The target is a DUF1660 prophage protein from Flavobacteriaceae, or possibly one domain of it. The site of interest combines one face of a helical stretch, where hydrophobic side chains lie among charged ones, with neighbouring strands and loops.

Target sequence: MKNLYCRLFNHDFIIKSEITKFVKEYTCLNCGKQLTTSDQGELIPLTDKRRETNEELRKLYIKRRKLKKNAY

Starting design, a 90-residue minibinder: SSEIDRVYKEFMKLIKGNPDASKEASRVFRNGLKKFSDEEAKEFAKKLKKGRDELPDDDDALSRFLMIAFIKLHEFHDEAFEILKELLSQ

Co-folded model of the target and the binder:
Amino acid sequence: MKNLYCRLFNHDFIIKSEITKFVKEYTCLNCGKQLTTSDQGELIPLTDKRRETNEELRKLYIKRRKLKKNAY
Amino acid sequence: SSEIDRVYKEFMKLIKGNPDASKEASRVFRNGLKKFSDEEAKEFAKKLKKGRDELPDDDDALSRFLMIAFIKLHEFHDEAFEILKELLSQ
Repeated sequence: MKNLYCRLFNHDFIIKSEITKFVKEYTCLNCGKQLTTSDQGELIPLTDKRRETNEELRKLYIKRRKLKKNAY
Repeated sequence: SSEIDRVYKEFMKLIKGNPDASKEASRVFRNGLKKFSDEEAKEFAKKLKKGRDELPDDDDALSRFLMIAFIKLHEFHDEAFEILKELLSQ
């Protein structure tokens, strides 16, 4: 049913989350389809395994930046 | 071991270099991981911990490093992924 909407009205992707500078998660406002950034820079489906990977990326990216600022 | 060192050095060189080399860095990493045994991938993860510590203070390099390392380790070698995750959480 929701995929039929996007056949008629195209997808309307917005950035739902910015995980790191180069890795983002997207959702379609029309049908809810979710995409993410591959390591090659392409948009690919956001699987459950990749969502898990993205969350660990977010945690470490934030922690690494804090440690670099504080380590000096 | 020698192949692990070669892949690690080439990956780190590309990550620290020109941002345009990110696709090649990903390819070098993937091609190496596909050949590694689970034990070789675990050893590689330990080297990557040292590599993270040696990155310049450059958010772009950090972002490219984490993107490629976590995505590809989790794709090919779940145990090595968990080791790197634990090492980087310390």

Every structure and binding effect here is a computational prediction, presumably a reasonable guess but never a measurement. Each candidate is made from the baseline, the best design so far, and compared with it. Replacements are always in the binder.

Problem. The first candidate has leucine in place of Lys23, asparagine in place of Ser26 and tryptophan in place of Met67. On the target, Lys23 rests against Gln40, Ser26 hydrogen-bonds to Asp39 and Gln40, and Met67 lies on Val23 and Asp39. What happens?

Solution. Predicted binding is far weaker, and no reliable bound arrangement emerges. Tryptophan may be too bulky for the space a flexible methionine fills, although either other replacement could contribute.

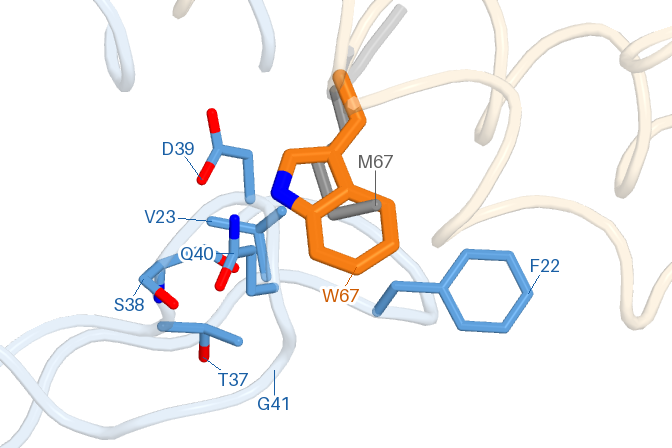
Tryptophan in place of Met67 near target Val23 and Asp39, with the old side chain gray, the new one orange and target residues blue. The close-ups each come from a single predicted structure, whose polar contacts are dashed; the discussion ignores those that don't recur across predictions.

Problem. Phe70 covers target Glu56, Leu57 and Leu60. His74 touches target Lys49 and Glu52 and hydrogen-bonds to Lys49 and Thr53, while Asp78 forms a salt bridge with that lysine. What follows from alanine in place of Phe70, tyrosine in place of His74 and asparagine in place of Asp78?

Solution. Predicted affinity is much lower, with the binder's placement uncertain. Removing a hydrophobic ring, enlarging a hydrogen-bonding side chain and neutralizing a charge could each be costly.

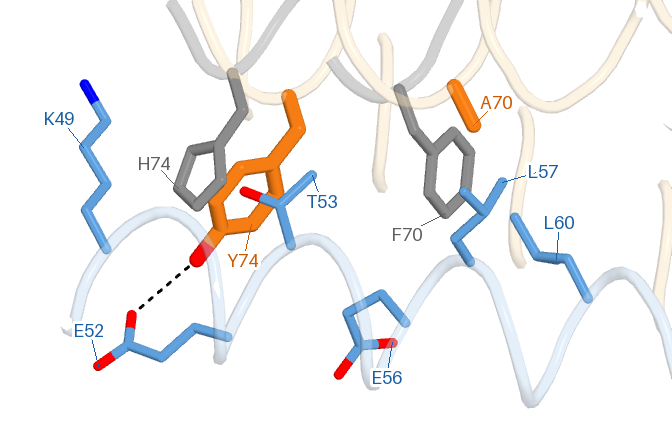
Tyrosine in place of His74 and alanine in place of Phe70, with target Lys49, Thr53, Leu57 and Leu60.

Problem. Binder Arg52, in helix 3, has no lasting target contact, and binder Asp57, in a loop, only grazes target Lys68. How does the design fare with leucine in place of Arg52 and serine in place of Asp57?

Solution. The modelled interaction gets weaker. The new leucine meets target Arg64 and its backbone hydrogen-bonds to target Lys68, which the serine still grazes. Other contacts appear too, while binder Lys23 leaves target Gln40. These shifts offer no clear explanation.

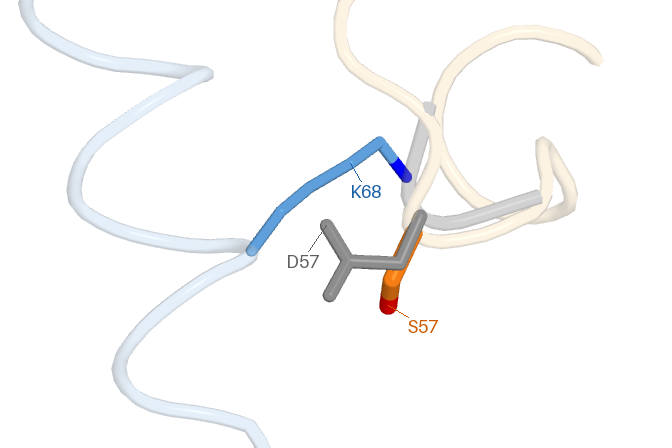
Serine in place of Asp57, beside target Lys68.

Problem. Take lysine in place of Phe70 and asparagine in place of Lys85. The original ring sits on target Glu56, Leu57 and Leu60, and the original lysine leans on that same glutamate. What is the effect?

Solution. The pair is predicted to diminish binding sharply, leaving no dependable model of the complex. A charged group probably makes a poor cover for two leucines, and asparagine lacks the reach of Lys85.

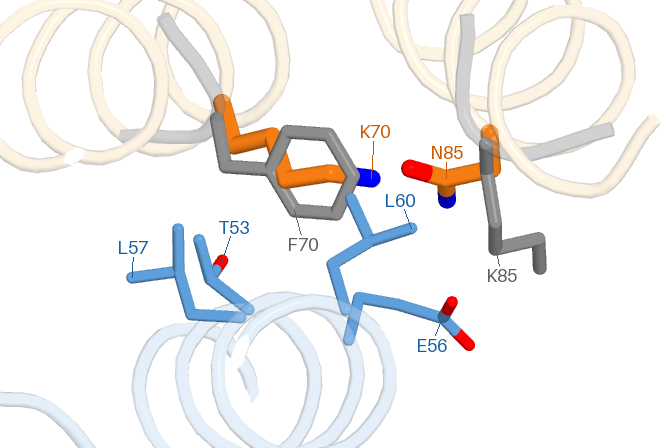
Lysine in place of Phe70 and asparagine in place of Lys85, with target Glu56, Leu57 and Leu60.

Problem. Ile71 lies against target Asp39 and Arg50, and Leu88 against target Leu60. What comes of glutamine in place of Ile71 and phenylalanine in place of Leu88?

Solution. Predicted affinity is higher, and this candidate becomes the baseline. Gln71 hydrogen-bonds to the target backbone at Thr37 and Asp39 and to Arg50, and rests on Ser38 and Asp39. Phe88 stays on target Leu60. Binder Glu75 and Lys85 gain salt bridges to target Arg50 and Glu52 respectively, though binder Lys72 nears the like-charged Arg50. An amide plausibly suits this polar patch, but the larger ring may share the credit.

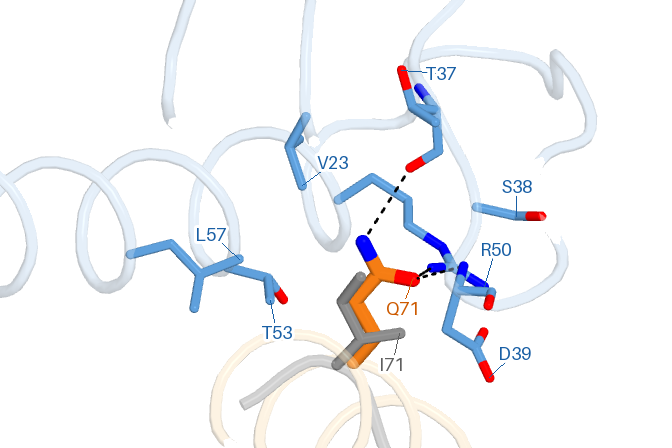
Glutamine in place of Ile71, among target Thr37, Ser38, Asp39 and Arg50.

Problem. Binder Asp60 touches target Lys21 and Phe22, forming a salt bridge with the lysine, while Ser89 brushes target Lys63. How does binding respond to glutamate in place of Asp60 and arginine in place of Ser89?

Solution. Predicted binding is weaker. Both positions keep their contacts, and binder Asp57 and Asp59 even gain salt bridges to target Arg64 and Lys68. The contacts leave the loss unexplained, though arginine near a target lysine could be unfavorable.

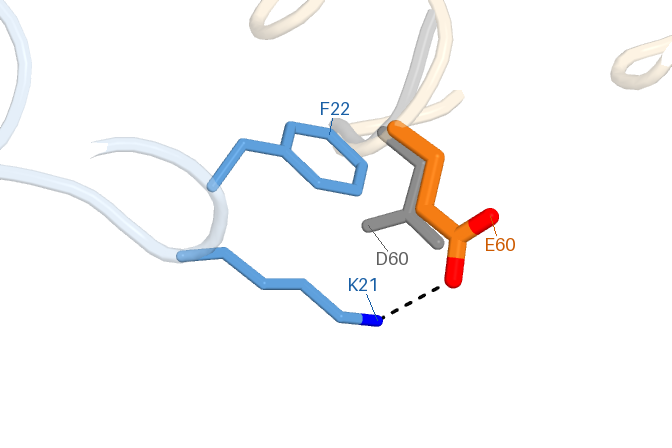
Glutamate in place of Asp60, with target Lys21 and Phe22.

Problem. This candidate carries leucine in place of Phe70 and alanine in place of Lys85. In the baseline, Phe70 spans target Glu56, Leu57 and Leu60, and Lys85 pairs with target Glu52 while touching Glu56. What results?

Solution. The change is expected to reduce affinity greatly. Leu70 reaches target Glu56 and Leu57 but misses Leu60, and Ala85 touches Glu56 but cannot form the salt bridge. Hydrophobic character may not suffice at position 70 without the ring's breadth, although the lost charge pair may matter too.

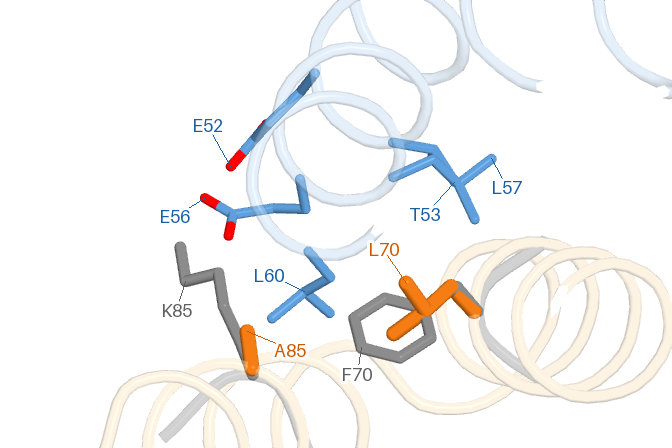
Leucine in place of Phe70 and alanine in place of Lys85, with target Glu52, Glu56, Leu57 and Leu60.

Problem. Consider leucine in place of Met67, tyrosine in place of His74 and lysine in place of Phe88. On the target, Met67 contacts Val23 and Asp39, His74 sits among Lys49, Glu52 and Thr53, and Phe88 covers Leu60. Which way does binding move?

Solution. The modelled interaction gets far weaker, and the binder has no trustworthy position. Tyrosine may disrupt the histidine's hydrogen bonds, lysine brings charge to a hydrophobic contact, and branched leucine may fit differently from methionine. Their effects cannot be separated.

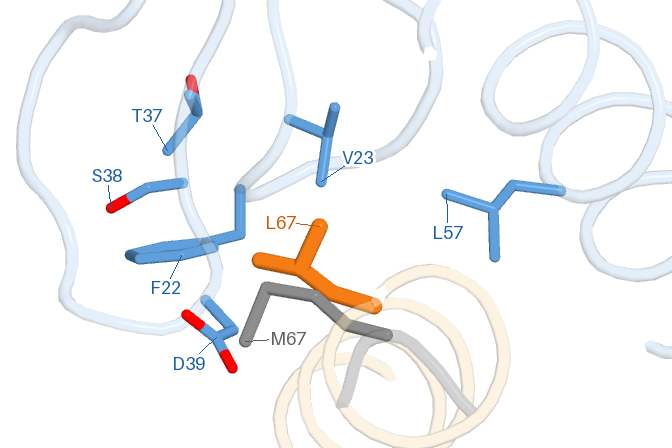
Leucine in place of Met67, near target Val23 and Asp39.

Problem. Leu66 touches target Leu60, and Lys85 engages target Glu52 and Glu56. What do isoleucine in place of Leu66 and aspartate in place of Lys85 do?

Solution. Predicted affinity is much lower, without a credible docked structure. Aspartate would face two target glutamates, so repulsion is a likely cause. Isoleucine, which branches next to the backbone, may also sit less comfortably in helix 4.

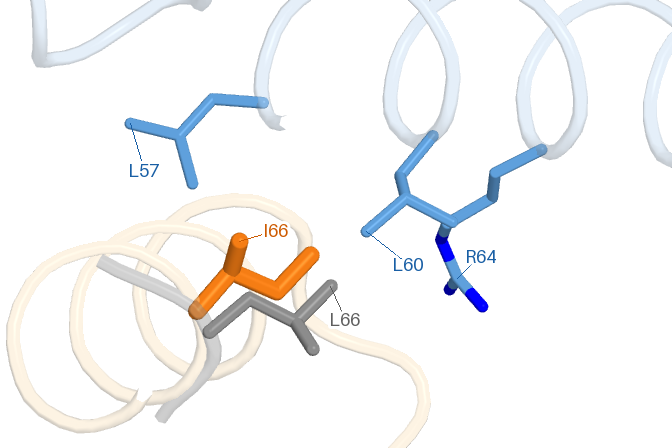
Isoleucine in place of Leu66, with target Leu57, Leu60 and Arg64.

Problem. Phe70 lies across target Glu56, Leu57 and Leu60. One helical turn on, His74 touches target Glu52 and hydrogen-bonds to Lys49 and Thr53. What is predicted for proline in place of Phe70 and glutamine in place of His74?

Solution. Predicted binding is far weaker. Pro70 reaches only target Leu57. Gln74 still touches target Lys49 and bonds to Thr53, but loses the hydrogen bonds to Lys49 and the Glu52 contact. Proline also tends to distort helices, which may compound the reduced coverage.

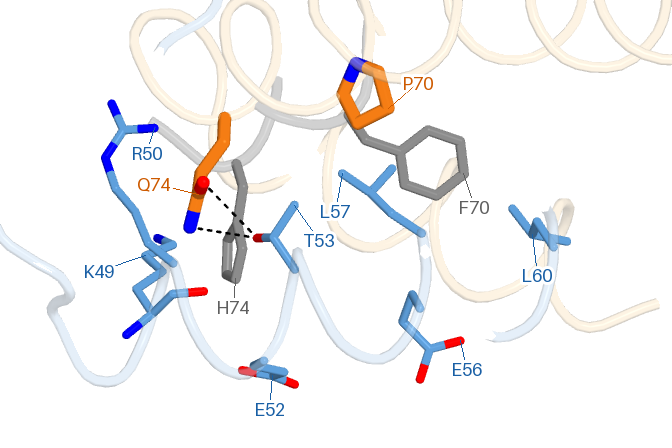
Glutamine in place of His74 and proline in place of Phe70, with target Lys49, Thr53, Leu57 and Leu60.

Problem. Arg30 just reaches target Gln40, and Glu75 forms a salt bridge with target Arg50. How do tyrosine in place of Arg30 and aspartate in place of Glu75 compare?

Solution. They are predicted to diminish binding. Tyr30 finds no steady partner. Asp75 keeps the salt bridge, while binder Gln71 rearranges its contacts with target Arg50. The shorter acid may hold that arginine differently, but the cause is unclear.

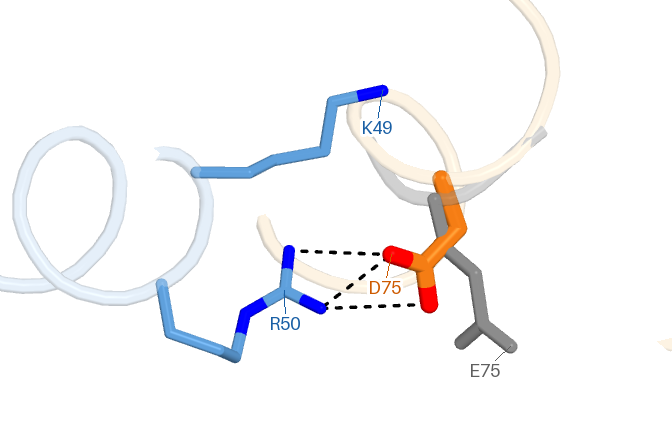
Aspartate in place of Glu75, beside target Lys49 and Arg50.

Problem. Binder Ser63 touches target Phe22 and hydrogen-bonds to target Arg64, and Phe88 rests on target Leu60. What happens with glycine in place of Ser63 and leucine in place of Phe88?

Solution. Predicted affinity is lower. Gly63 loses the hydrogen bond and hardly reaches target Phe22, while Leu88 keeps its partner. Salt bridges from binder Asp59 to target Arg64 and binder Lys85 to target Glu52 disappear. Both side chains shrink, probably loosening the fit, and glycine may also destabilize the helix.

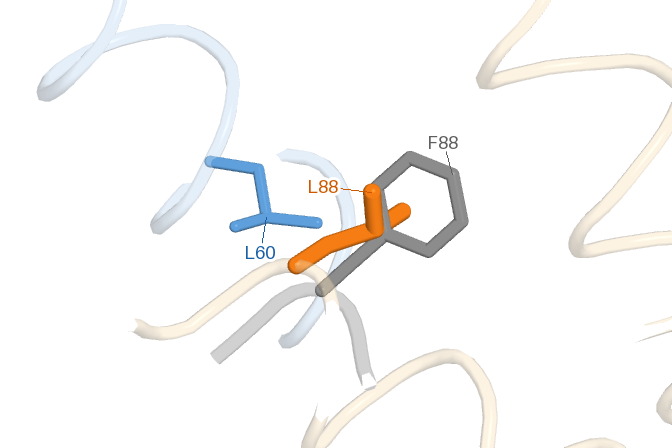
Leucine in place of Phe88, against target Leu60.

Problem. Now take tyrosine in place of Lys72 and leucine in place of Glu75. Lys72 pairs with target Asp39 but lies near positive target Arg50, with which Glu75 forms a salt bridge. What is the outcome?

Solution. The modelled interaction gets much weaker, and no convincing complex is found. Removing both charge pairs may leave the target's charges poorly compensated, or tyrosine may crowd the loop.

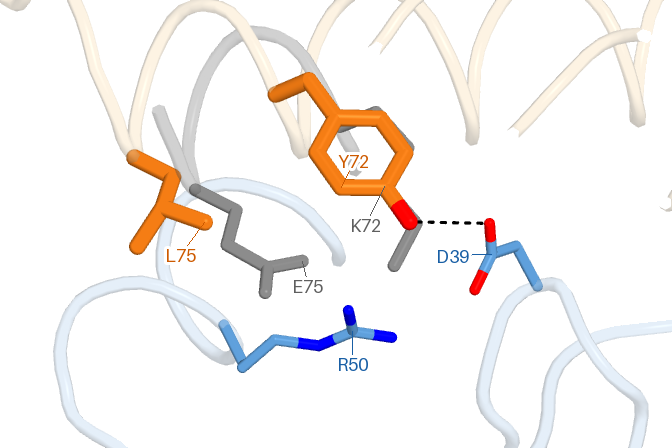
Tyrosine in place of Lys72 and leucine in place of Glu75, with target Asp39 and Arg50.

Problem. Binder Asp59 and Ser63 both engage target Arg64, by salt bridge and hydrogen bond respectively, and the serine also touches target Phe22. What follows from glutamate in place of Asp59 and leucine in place of Ser63?

Solution. The pair is expected to enhance affinity, and both replacements join the baseline. Glu59 forms salt bridges with target Arg65 and Lys68, and Leu63 nestles against target Phe22 and Tyr61. Leucine probably suits those aromatic rings, and the longer acid may help too. The gain comes although binder Gln71 and Glu75 lose their bonds to target Arg50.

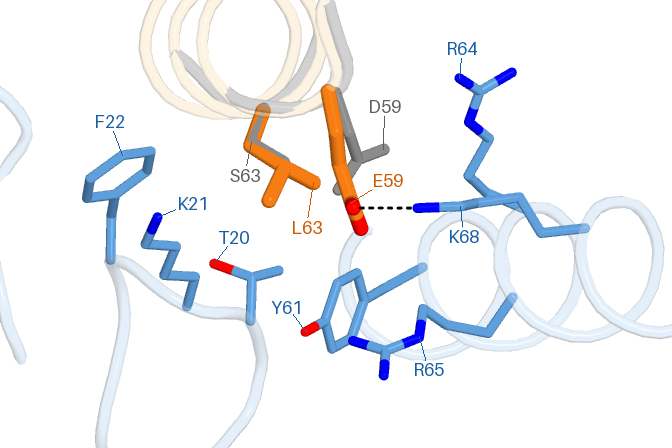
Leucine in place of Ser63 and glutamate in place of Asp59, with target Phe22, Tyr61, Arg65 and Lys68.

Problem. Leu62 lies on target Arg64, Lys72 forms a salt bridge with target Asp39, and Glu86 has no regular partner. What is the effect of phenylalanine in place of Leu62, leucine in place of Lys72 and lysine in place of Glu86?

Solution. Predicted binding is stronger, making this the new baseline. Phe62 stays on target Arg64, Leu72 touches target Asp39, and Lys86 remains without a steady contact. Binder Arg30 now pairs with Asp39, perhaps standing in for the lost lysine, and binder Asp57 pairs with target Lys68. An aromatic face can suit arginine, but no single replacement can be credited.

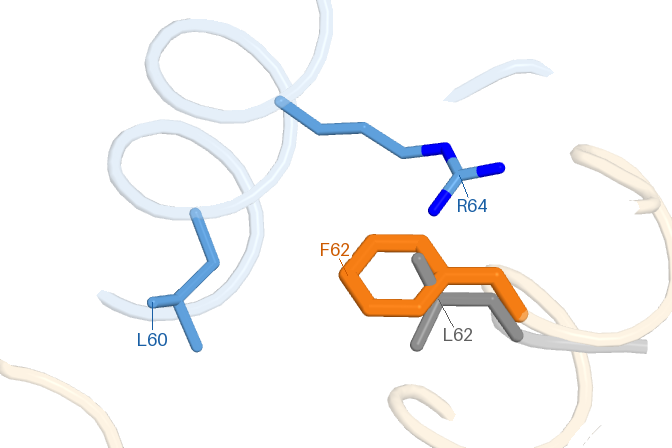
Phenylalanine in place of Leu62, near target Leu60 and Arg64.

Problem. Met67 contacts target Val23 and Asp39, while Gln71 touches target Ser38 and bonds to the backbone of Thr37 and Asp39. What comes of glutamine in place of Met67 and isoleucine in place of Gln71?

Solution. Predicted affinity is essentially unchanged, so the baseline stays. Gln67 keeps target Val23 and hydrogen-bonds to the backbone of target Ser38, while Ile71 lies on target Asp39 and Arg50. One glutamine bonding to this stretch of backbone may be able to substitute for the other.

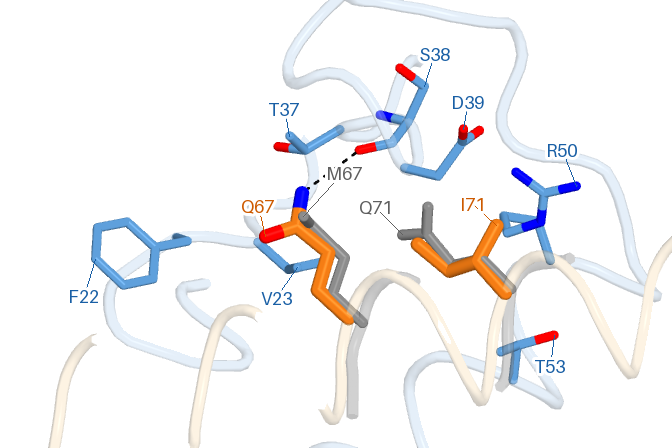
Isoleucine in place of Gln71 and glutamine in place of Met67, with target Val23, Ser38, Asp39 and Arg50.

Problem. Ser26 hydrogen-bonds to target Asp39 and Gln40, and Lys85 pairs with target Glu52 while touching Glu56. How does a candidate fare with lysine in place of Ser26 and arginine in place of Lys85?

Solution. Predicted binding is far weaker. Lys26 loses both hydrogen bonds and only skims its former partners, while Arg85 forms its salt bridge with target Glu56 instead of Glu52. Lysine is probably too long to bond where serine does, though the shifted charge pair may also count.

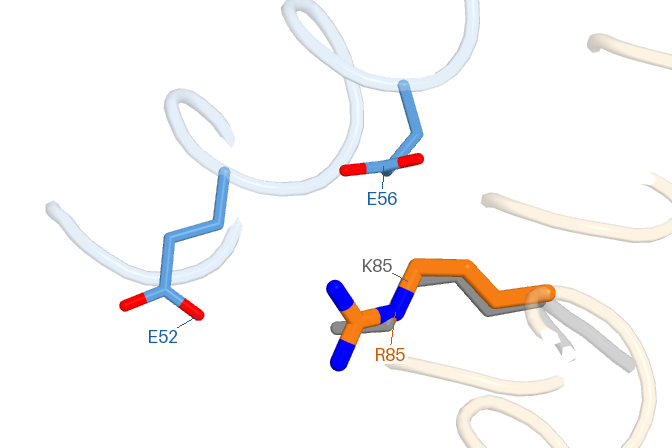
Arginine in place of Lys85, with target Glu52 and Glu56.

The best design overall is the fifteenth candidate, which carries Glu59, Phe62, Leu63, Gln71, Leu72, Lys86 and Phe88. Its predicted binding is far stronger than that of the starting design, and its interface is modelled with confidence.

Final sequence: SSEIDRVYKEFMKLIKGNPDASKEASRVFRNGLKKFSDEEAKEFAKKLKKGRDELPDDEDAFLRFLMIAFQLLHEFHDEAFEILKKLFSQ

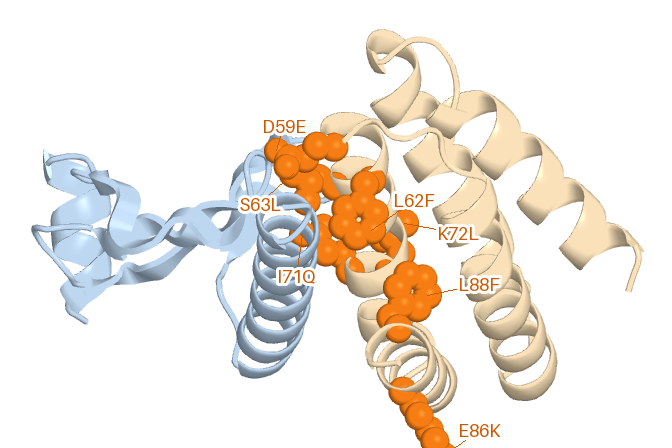
The final complex, with the target pale blue, the binder pale orange and side chains that differ from the start as orange spheres.

Because replacements always come in groups, the lessons for individual positions are inferences. The predictions favor a hydrophobic core, supplied mostly by binder helix 4: Phe70 across target Leu57 and Leu60, with Leu66 and Phe88 also on Leu60. Beside it, they favor leucine at binder position 63 against target Phe22 and Tyr61, phenylalanine at 62 on target Arg64, and a long, unbranched side chain at 67 on target Val23.

Around this core, the predictions favor well-placed polar groups: small Ser26 at target Asp39 and Gln40, a glutamine at 71 or 67 for the target backbone from Thr37 to Asp39, and His74 at target Lys49 and Thr53. Charges are best matched, with binder Asp60, Glu75 and Asp78 facing target Lys21, Arg50 and Lys49, binder Asp57 facing target Arg64 and Lys68, and binder Arg30 and Lys85 facing target Asp39 and Glu52. The predictions argue against shrinking or charging position 70, enlarging Ser26, putting tryptophan at 67, or replacing His74 or Lys85, since every candidate that does so suffers a large loss of predicted affinity.